# Reading a minibinder's interface with a DUF1064 protein

The surface this binder covers lies mostly near the C-terminus of its target, where an exposed strand runs beside a short helix rich in nonpolar side chains. The target is a DUF1064 domain-containing protein from a marine sediment metagenome.

Target sequence: MQDRTIHYQWRNKPEEIVIGGQKNKFKSQVEKRWALYLESLLKLGAIQSWEYEPKKFEFGERWRVRKQYTPDFFIREDGEEFYQEIKTSMRQVDVLRFRCLRADYPDVRIVLVIFGPEHTRKANQNRLRSNARKYVERIVFANPLLKQFGI

Starting binder, 91 residues: MSAEEIIRRLREVLKQDDPGSDEAMLELLEELAKMDDKPEILAKVVENATPKSIKRLTNFVMEEFPDDKDLQRAIIKAVTKYFTYRGSDEE

The predicted pose of the binder on its target:
Amino acid sequence: MQDRTIHYQWRNKPEEIVIGGQKNKFKSQVEKRWALYLESLLKLGAIQSWEYEPKKFEFGERWRVRKQYTPDFFIREDGEEFYQEIKTSMRQVDVLRFRCLRADYPDVRIVLVIFGPEHTRKANQNRLRSNARKYVERIVFANPLLKQFGI
Amino acid sequence: MSAEEIIRRLREVLKQDDPGSDEAMLELLEELAKMDDKPEILAKVVENATPKSIKRLTNFVMEEFPDDKDLQRAIIKAVTKYFTYRGSDEE
């Protein structure tokens, strides 16, 4: 009941899915897959809590970009707190947002979760990932990780 | 047994795929389960392993140690680190 059958059932309801007793309206299939993974980690005690889009950050007027940013997830893990941002592919605006976050909220920790290929020949993606690393705590490749757990 | 010896032996076992290697893996994981720095040790074990070898190790931990949540959390942390961007060579 709480084993492999649960993992297969996560694909039956793509719109609003109740995960861990929470009703969340995820904006994409990759966010839903990641939420299922976070729920598995919660049940195993690998993390203590997770929340979907709980905090909107406001950036200073010095930035010429959108002044607001809501990371996708907030995680509590073994006394640490951090946000996670889900991306399939990187854009320059994404790197700029991480730079703005680091500058205006230097104590906020954020992790980038990429659903794109771990190894890519696209030079712009490699450059953008390298640049984003300057501003995020770490970058995790979701697809091969999720395959380890049958999600 | 020392952390370095467990790392060395687990790395060697992961290159093998016979029933004898499963017995060695069980014995080594039982020793690892008693240690405090399991995530760091496992991270070094999997560092240069293939995804297939990592999946074998992960399945082994989940199937053979179903009641050892500390060991299960340790392999989860190590596997997550394995699929973390390394850049040029910093990690």
């Amino acid at each position: 009941m709480q084993d492999r059958t649960i993992h297969y059932q996560w694909r039956n309801k793509p719109e609003e899915i109740v995960i861990g007793g929470q009703k969340n309206k995820f904006k994409s299939q990759v966010e839903k897959r990641w939420a299922l993974y976070l729920e598995s980690l919660l049940k195993l005690g690998a993390i203590q809590s997770w929340e979907y889009e709980p905090k909107k950050f406001e950036f200073g007027e010095r930035w010429r970009v959108r002044k607001q940013y809501t990371p996708d997830f907030f995680i509590r893990e073994d006394g640490e707190e951090f946000y996670q941002e889900i991306k399939t592919s990187m854009r320059q605006v994404d790197v700029l947002r991480f730079r703005c976050l680091r500058a205006d909220y230097p104590d906020v920790r954020i992790v980038l979760v990429i659903f794109g290929p771990e190894h890519t020949r696209k030079a712009n993606q490699n450059r953008l990932r390298s640049n984003a690393r300057k501003y995020v705590e770490r970058i995790v490749f979701a697809n091969p990780l999720l395959k380890q757990f049958g999600i | 047994m020392s952390a370095e010896e467990i790392i060395r032996r687990l790395r060697e076992v992961l290159k093998q795929d016979d029933p004898g290697s499963d017995e060695a893996m069980l014995e080594l994981l039982e020793e690892l389960a008693k240690m405090d720095d399991k995530p760091e040790i496992l991270a070094k074990v999997v560092e240069n392993a293939t995804p297939k070898s990592i999946k074998r190790l992960t399945n082994f931990v989940m199937e053979e140690f179903p009641d050892d949540k500390d060991l299960q959390r340790a392999i989860i942390k190590a596997v997550t680190k394995y699929f973390t961007y390394r850049g040029s060579d910093e990690e």

The binder's helices 4 and 5 rest against the target's Leu41, Leu145, Gln148 and Phe149, while its short strand pairs with the target's Ile139. All structures and binding effects here are computed from models, not measured. Each candidate is made from and compared with the template, the best design so far. Changes always name binder residues.

## Candidate 1

Is binding preserved with K77E and Y85G?

Result: No, it is predicted to fall sharply, and no reliable complex emerges. Lys77, on helix 5, grazes the target's Glu77 and Asp78, which could repel a glutamate. Glycine removes the strand ring that lies against the target's Arg129, Ser130, Arg133, Ile139 and Phe141. Either change could be responsible.

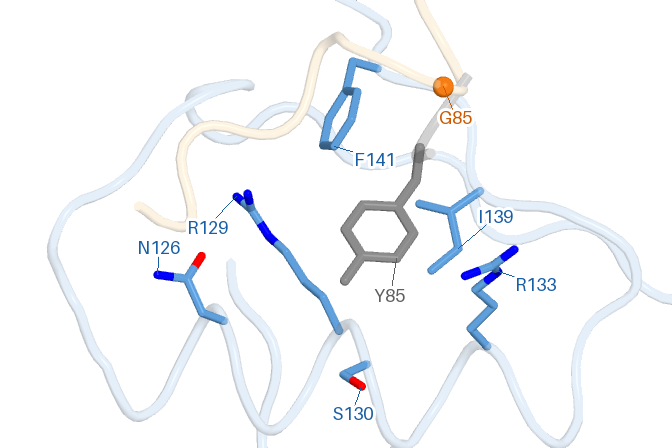
Y85G, overlaid on the template's pose near target Arg133, Ile139 and Phe141, with the old side chain gray, the new orange and target residues blue. Each close-up shows one of several predicted models, with close polar atoms joined by dashes; the discussion ignores those that don't recur across predictions.

## Candidate 2

What's the likely effect of R73Q with Y85F?

Result: Likely a large loss in binding, with no dependable pose. Glutamine shortens and neutralizes helix 5's Arg73, which rests on the target's Ala46. Phenylalanine keeps the ring at 85 but drops its hydroxyl. The old contacts don't explain so steep a fall.

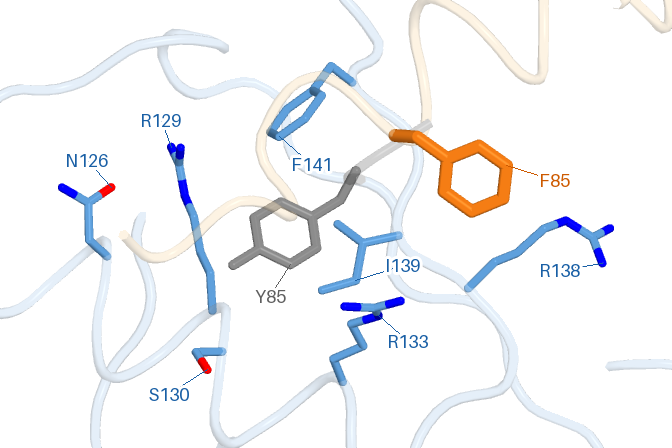
Y85F, overlaid on the template's pose near target Arg129, Arg133 and Phe141.

## Candidate 3

In your view, is Q72F with T84A a gain or a loss?

Result: Seemingly a large loss, as the model cannot place the binder confidently. Gln72, on helix 5, only brushes the target's Leu44, and Thr84 only skims the target's strand. Threonine favors strands more than alanine does, so the pairing may suffer.

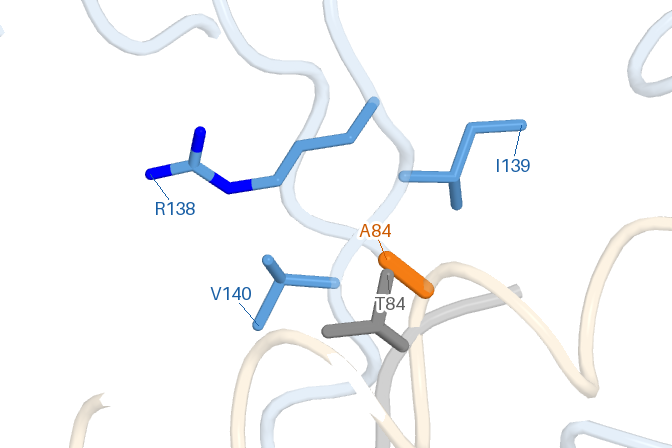
T84A beside target Arg138, Ile139 and Val140.

## Candidate 4

True or false: M62F with E63F would cost the binder some binding.

Result: False; it is predicted to gain. On helix 4, Met62 hardly reaches the target's Phe149, whereas Phe62 packs against its Ile6 and Leu44. Phe63 settles against the target's Arg4, which glutamate only grazed. The rings plausibly bury more surface, and this candidate becomes the template.

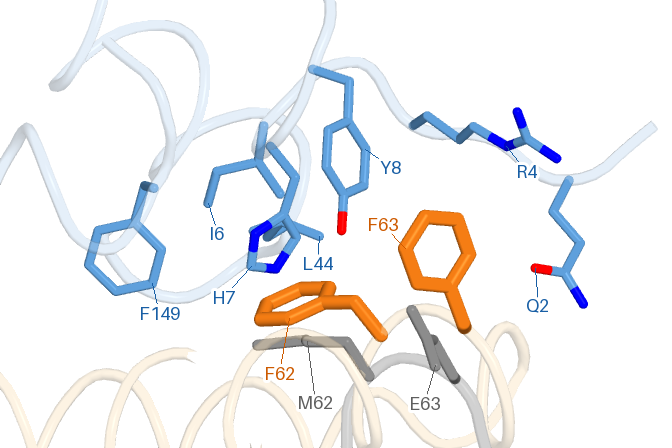
M62F and E63F near target Arg4, Ile6 and Leu44.

## Candidate 5

How would I54S with K55H change the interaction?

Result: It is predicted to weaken greatly, leaving no trustworthy pose. Both helix 4 residues meet the target's Gln148, Ile54 by packing and Lys55 through a backbone hydrogen bond. Small, polar serine may give up needed packing, though histidine could contribute.

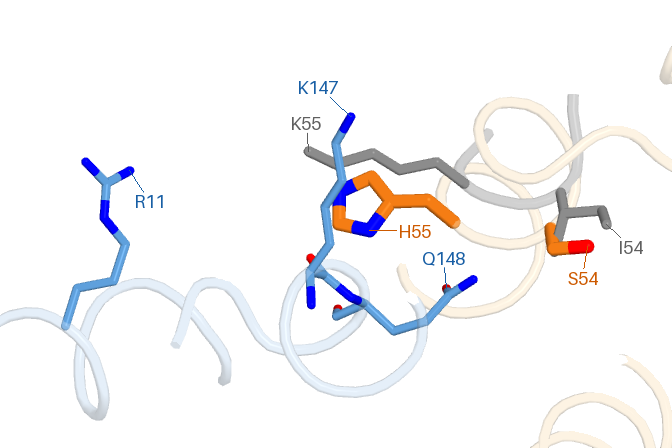
K55H and I54S near target Arg11, Lys147 and Gln148.

## Candidate 6

Is binding preserved with F63W and K69Y?

Result: No, predicted binding is reduced. Trp63 barely reaches the target's Arg4, where phenylalanine packed, so the larger ring may fit less well. On helix 5, Tyr69 loses even lysine's faint contact with the target's Leu44.

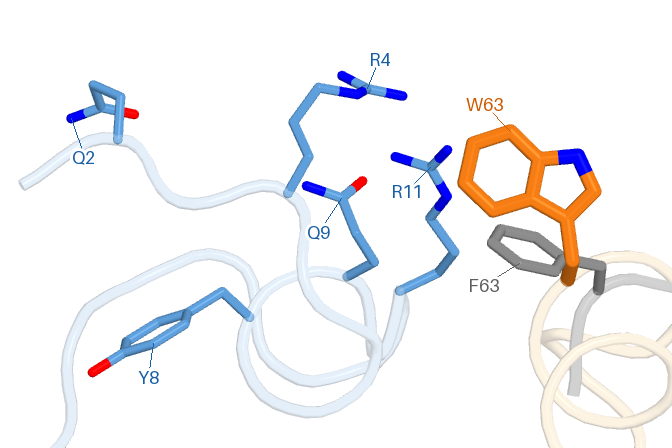
F63W near target Gln2, Arg4 and Tyr8.

## Candidate 7

What's the likely effect of I54H with F62S?

Result: Likely a large loss, with the pose left uncertain. Both changes put polar groups at packing positions: 54 against the target's Gln148, and 62 against its Ile6 and Leu44. Lost nonpolar contact is a plausible cause.

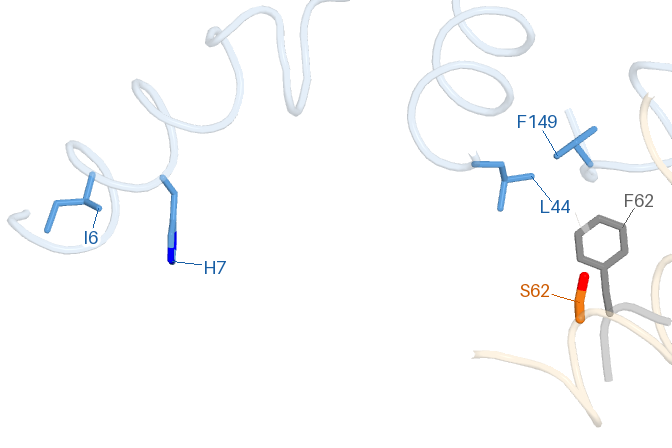
F62S near target Ile6, Leu44 and Phe149.

## Candidate 8

Would you call K55W with F83V a gain or a loss?

Result: Seemingly a large loss; no convincing complex is modelled. Phe83, on helix 5, packs against the target's Pro144, Leu145 and Gln148 and shares a backbone hydrogen bond with its Phe141. Valine probably cannot fill that space, while tryptophan at 55 may crowd the target's Gln148.

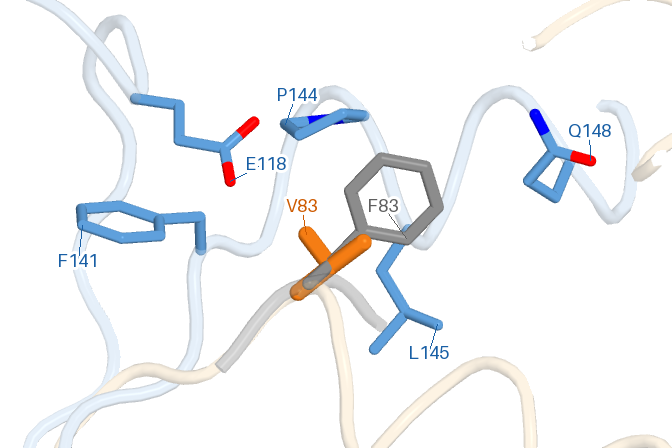
F83V, overlaid on the template's pose near target Phe141, Pro144 and Leu145.

## Candidate 9

True or false: P66S with Y82F would cost some binding.

Result: True, much of the predicted binding is lost, along with any reliable pose. Pro66 sits in a loop with no lasting target contact, and helix 5's Tyr82 only brushes the target's Glu118. These contacts don't explain the loss; perhaps proline steadies the binder's fold.

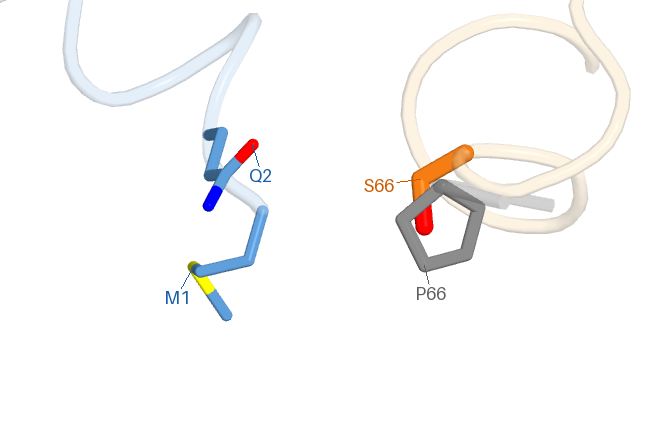
P66S near target Met1 and Gln2.

## Candidate 10

How would I54L with Y85W change the interaction?

Result: It is predicted to strengthen. Leu54 keeps the packing against the target's Gln148. Trp85 retains the backbone bond to the target's Ile139 and the contacts with its Arg133, Ile139 and Phe141, and adds Arg129 and Ser130, which tyrosine no longer packs against in the template. The broader ring may cover this patch better, though leucine could also help. This becomes the template.

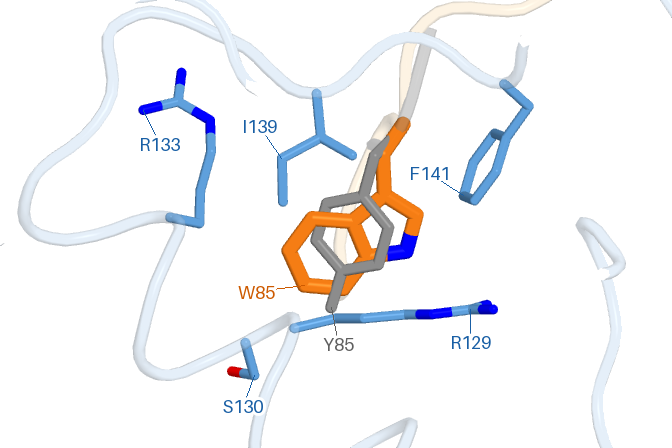
Y85W among target Arg129, Ser130, Arg133, Ile139 and Phe141.

## Candidate 11

Is binding preserved with Q72N and T80P?

Result: No, it is predicted to drop steeply, with no settled pose. Asparagine shortens a residue that scarcely meets the target's Leu44. Thr80 packs against the target's Val140 and Leu145, and proline, lacking a backbone NH, probably distorts helix 5 there.

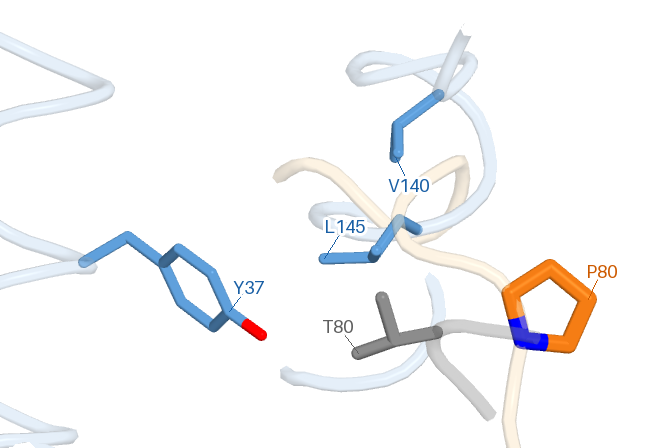
T80P, overlaid on the template's pose near target Tyr37, Val140 and Leu145.

## Candidate 12

What's the likely effect of F60K with T80V?

Result: Likely no real change. Position 60, on helix 4, makes no steady target contact either way. Valine, shaped like threonine, keeps the target's Leu145 but loses its Val140, and binder Arg73 loses a hydrogen bond to the target's Leu44 backbone. The template stands.

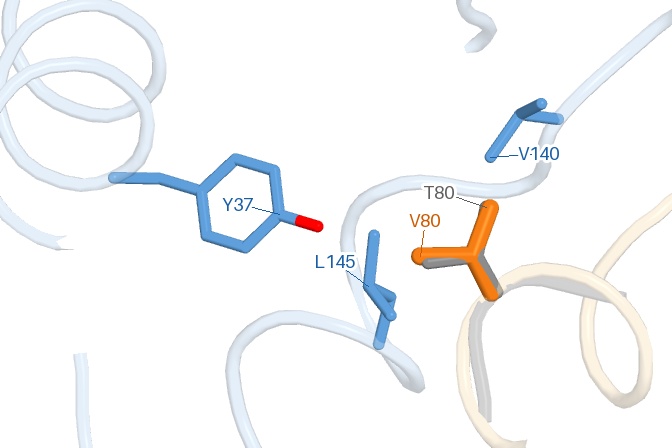
T80V near target Tyr37, Val140 and Leu145.

## Candidate 13

Is K55S with T80R, in your view, a gain or a loss?

Result: Seemingly a loss in predicted binding. Ser55 still hydrogen-bonds to the target's Gln148. Arg80 forms a salt bridge with the target's Glu77, but abandons its Val140 and Leu145 and approaches its positive Arg138. Binder Ile76 gains a contact, while Thr58, Phe62 and Arg73 lose some. The salt bridge apparently cannot repay the disturbed packing.

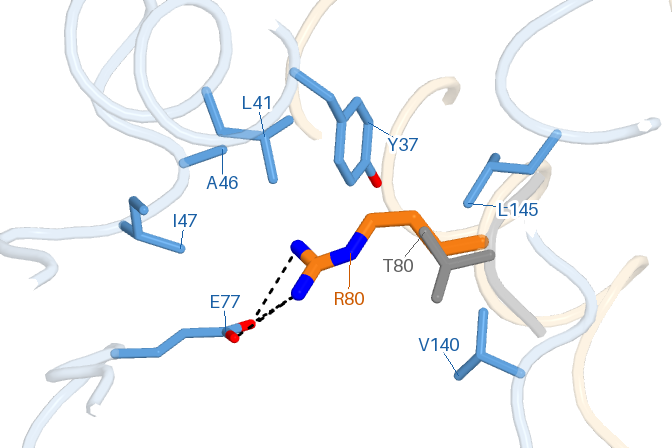
T80R near target Glu77, Val140 and Leu145.

## Candidate 14

True or false: F60W with F83K would cost some binding.

Result: True; the predicted loss is large and the pose unresolved. Phe60 has no steady target contact, so suspicion falls on lysine, which replaces the ring against the target's Pro144 and Leu145 with a charge. Tryptophan's effect on the fold remains untested alone.

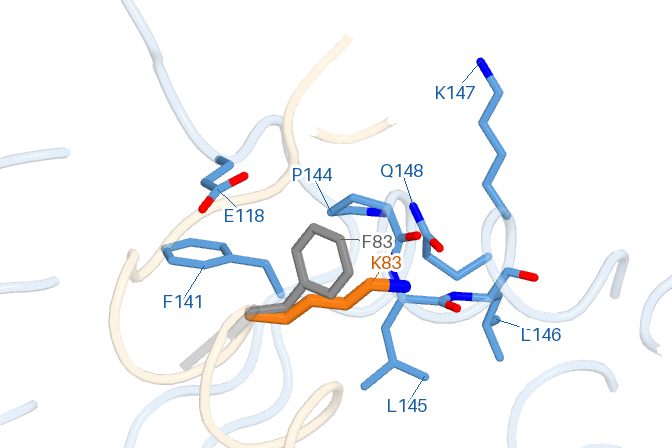
F83K, overlaid on the template's pose near target Pro144, Leu145 and Gln148.

## Candidate 15

How would E47A with N59R change the interaction?

Result: It is predicted to strengthen. Position 47, on helix 3, stays clear of the target. On helix 4, Asn59 lies against the target's Asp3 and Ile6, whereas the longer Arg59 packs against and hydrogen-bonds to its His7, a plausible source of the gain. Binder Trp85 also gains a hydrogen bond to the target's Glu118, though it loses Ser130. Both changes enter the template.

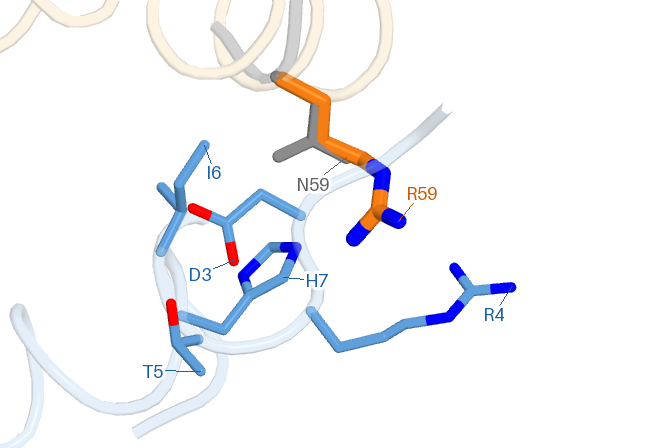
N59R near target Asp3, Ile6 and His7.

## Candidate 16

Is binding preserved with K44E and K55R?

Result: Yes, essentially preserved in the prediction. Position 44, on helix 3, has no steady target contact. Arg55 keeps the backbone bond to the target's Gln148 and adds packing there, but nears its positive Lys147, and binder Pro51 loses its own bond to Gln148. These effects may cancel, and the template stays.

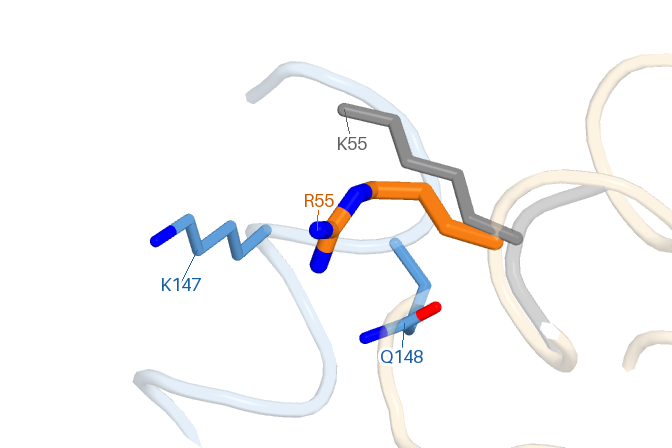
K55R beside target Lys147 and Gln148.

## Candidate 17

What's the likely effect of K55R with R56S?

Result: Likely no real change. Arg55 again packs against the target's Gln148 while approaching its Lys147. Position 56, on helix 4, holds no lasting target contact with either side chain. Neither change is kept.

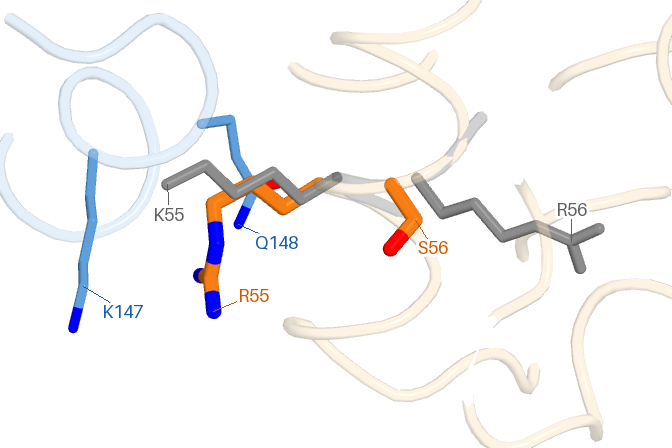
K55R and R56S, with target Lys147 and Gln148.

## What the predictions favor

The best design is candidate 15, carrying E47A, I54L, N59R, M62F, E63F and Y85W. Its modelled interface is confident, and its predicted binding is far better than the starting binder's.

Final sequence: MSAEEIIRRLREVLKQDDPGSDEAMLELLEELAKMDDKPEILAKVVANATPKSLKRLTRFVFFEFPDDKDLQRAIIKAVTKYFTWRGSDEE

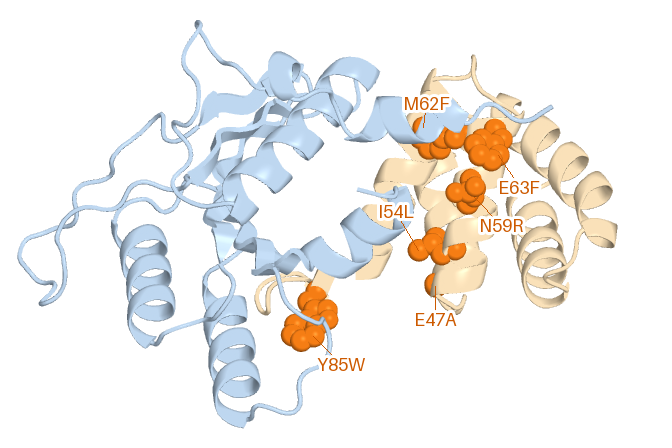
The final complex, with the target pale blue, the binder pale orange and the changed side chains as orange spheres.

Changes came in pairs, so individual preferences are inferences. The predictions favor aromatic rings at binder positions 62 and 63, which finally cover the target's Ile6, His7 and Trp10, with Arg59 bonding to His7. They favor nonpolar Leu54 against the target's Gln148, lysine or arginine at 55, and Phe83 against its Pro144 and Leu145. Binder Thr58, Ile76 and Val79, never varied, pack around the target's Phe149.

On the strand, they favor backbone pairing with the target's Ile139 and a broad tryptophan at 85, spanning its Glu118, Arg129, Arg133 and Phe141. Position 80 suits a compact threonine or valine.

They disfavor polar residues at 54 and 62, smaller or charged replacements for Phe83, smaller rings or glycine at 85, and proline or arginine at 80. Even residues with little target contact deserve care, since some candidates altering only those lose heavily in the models.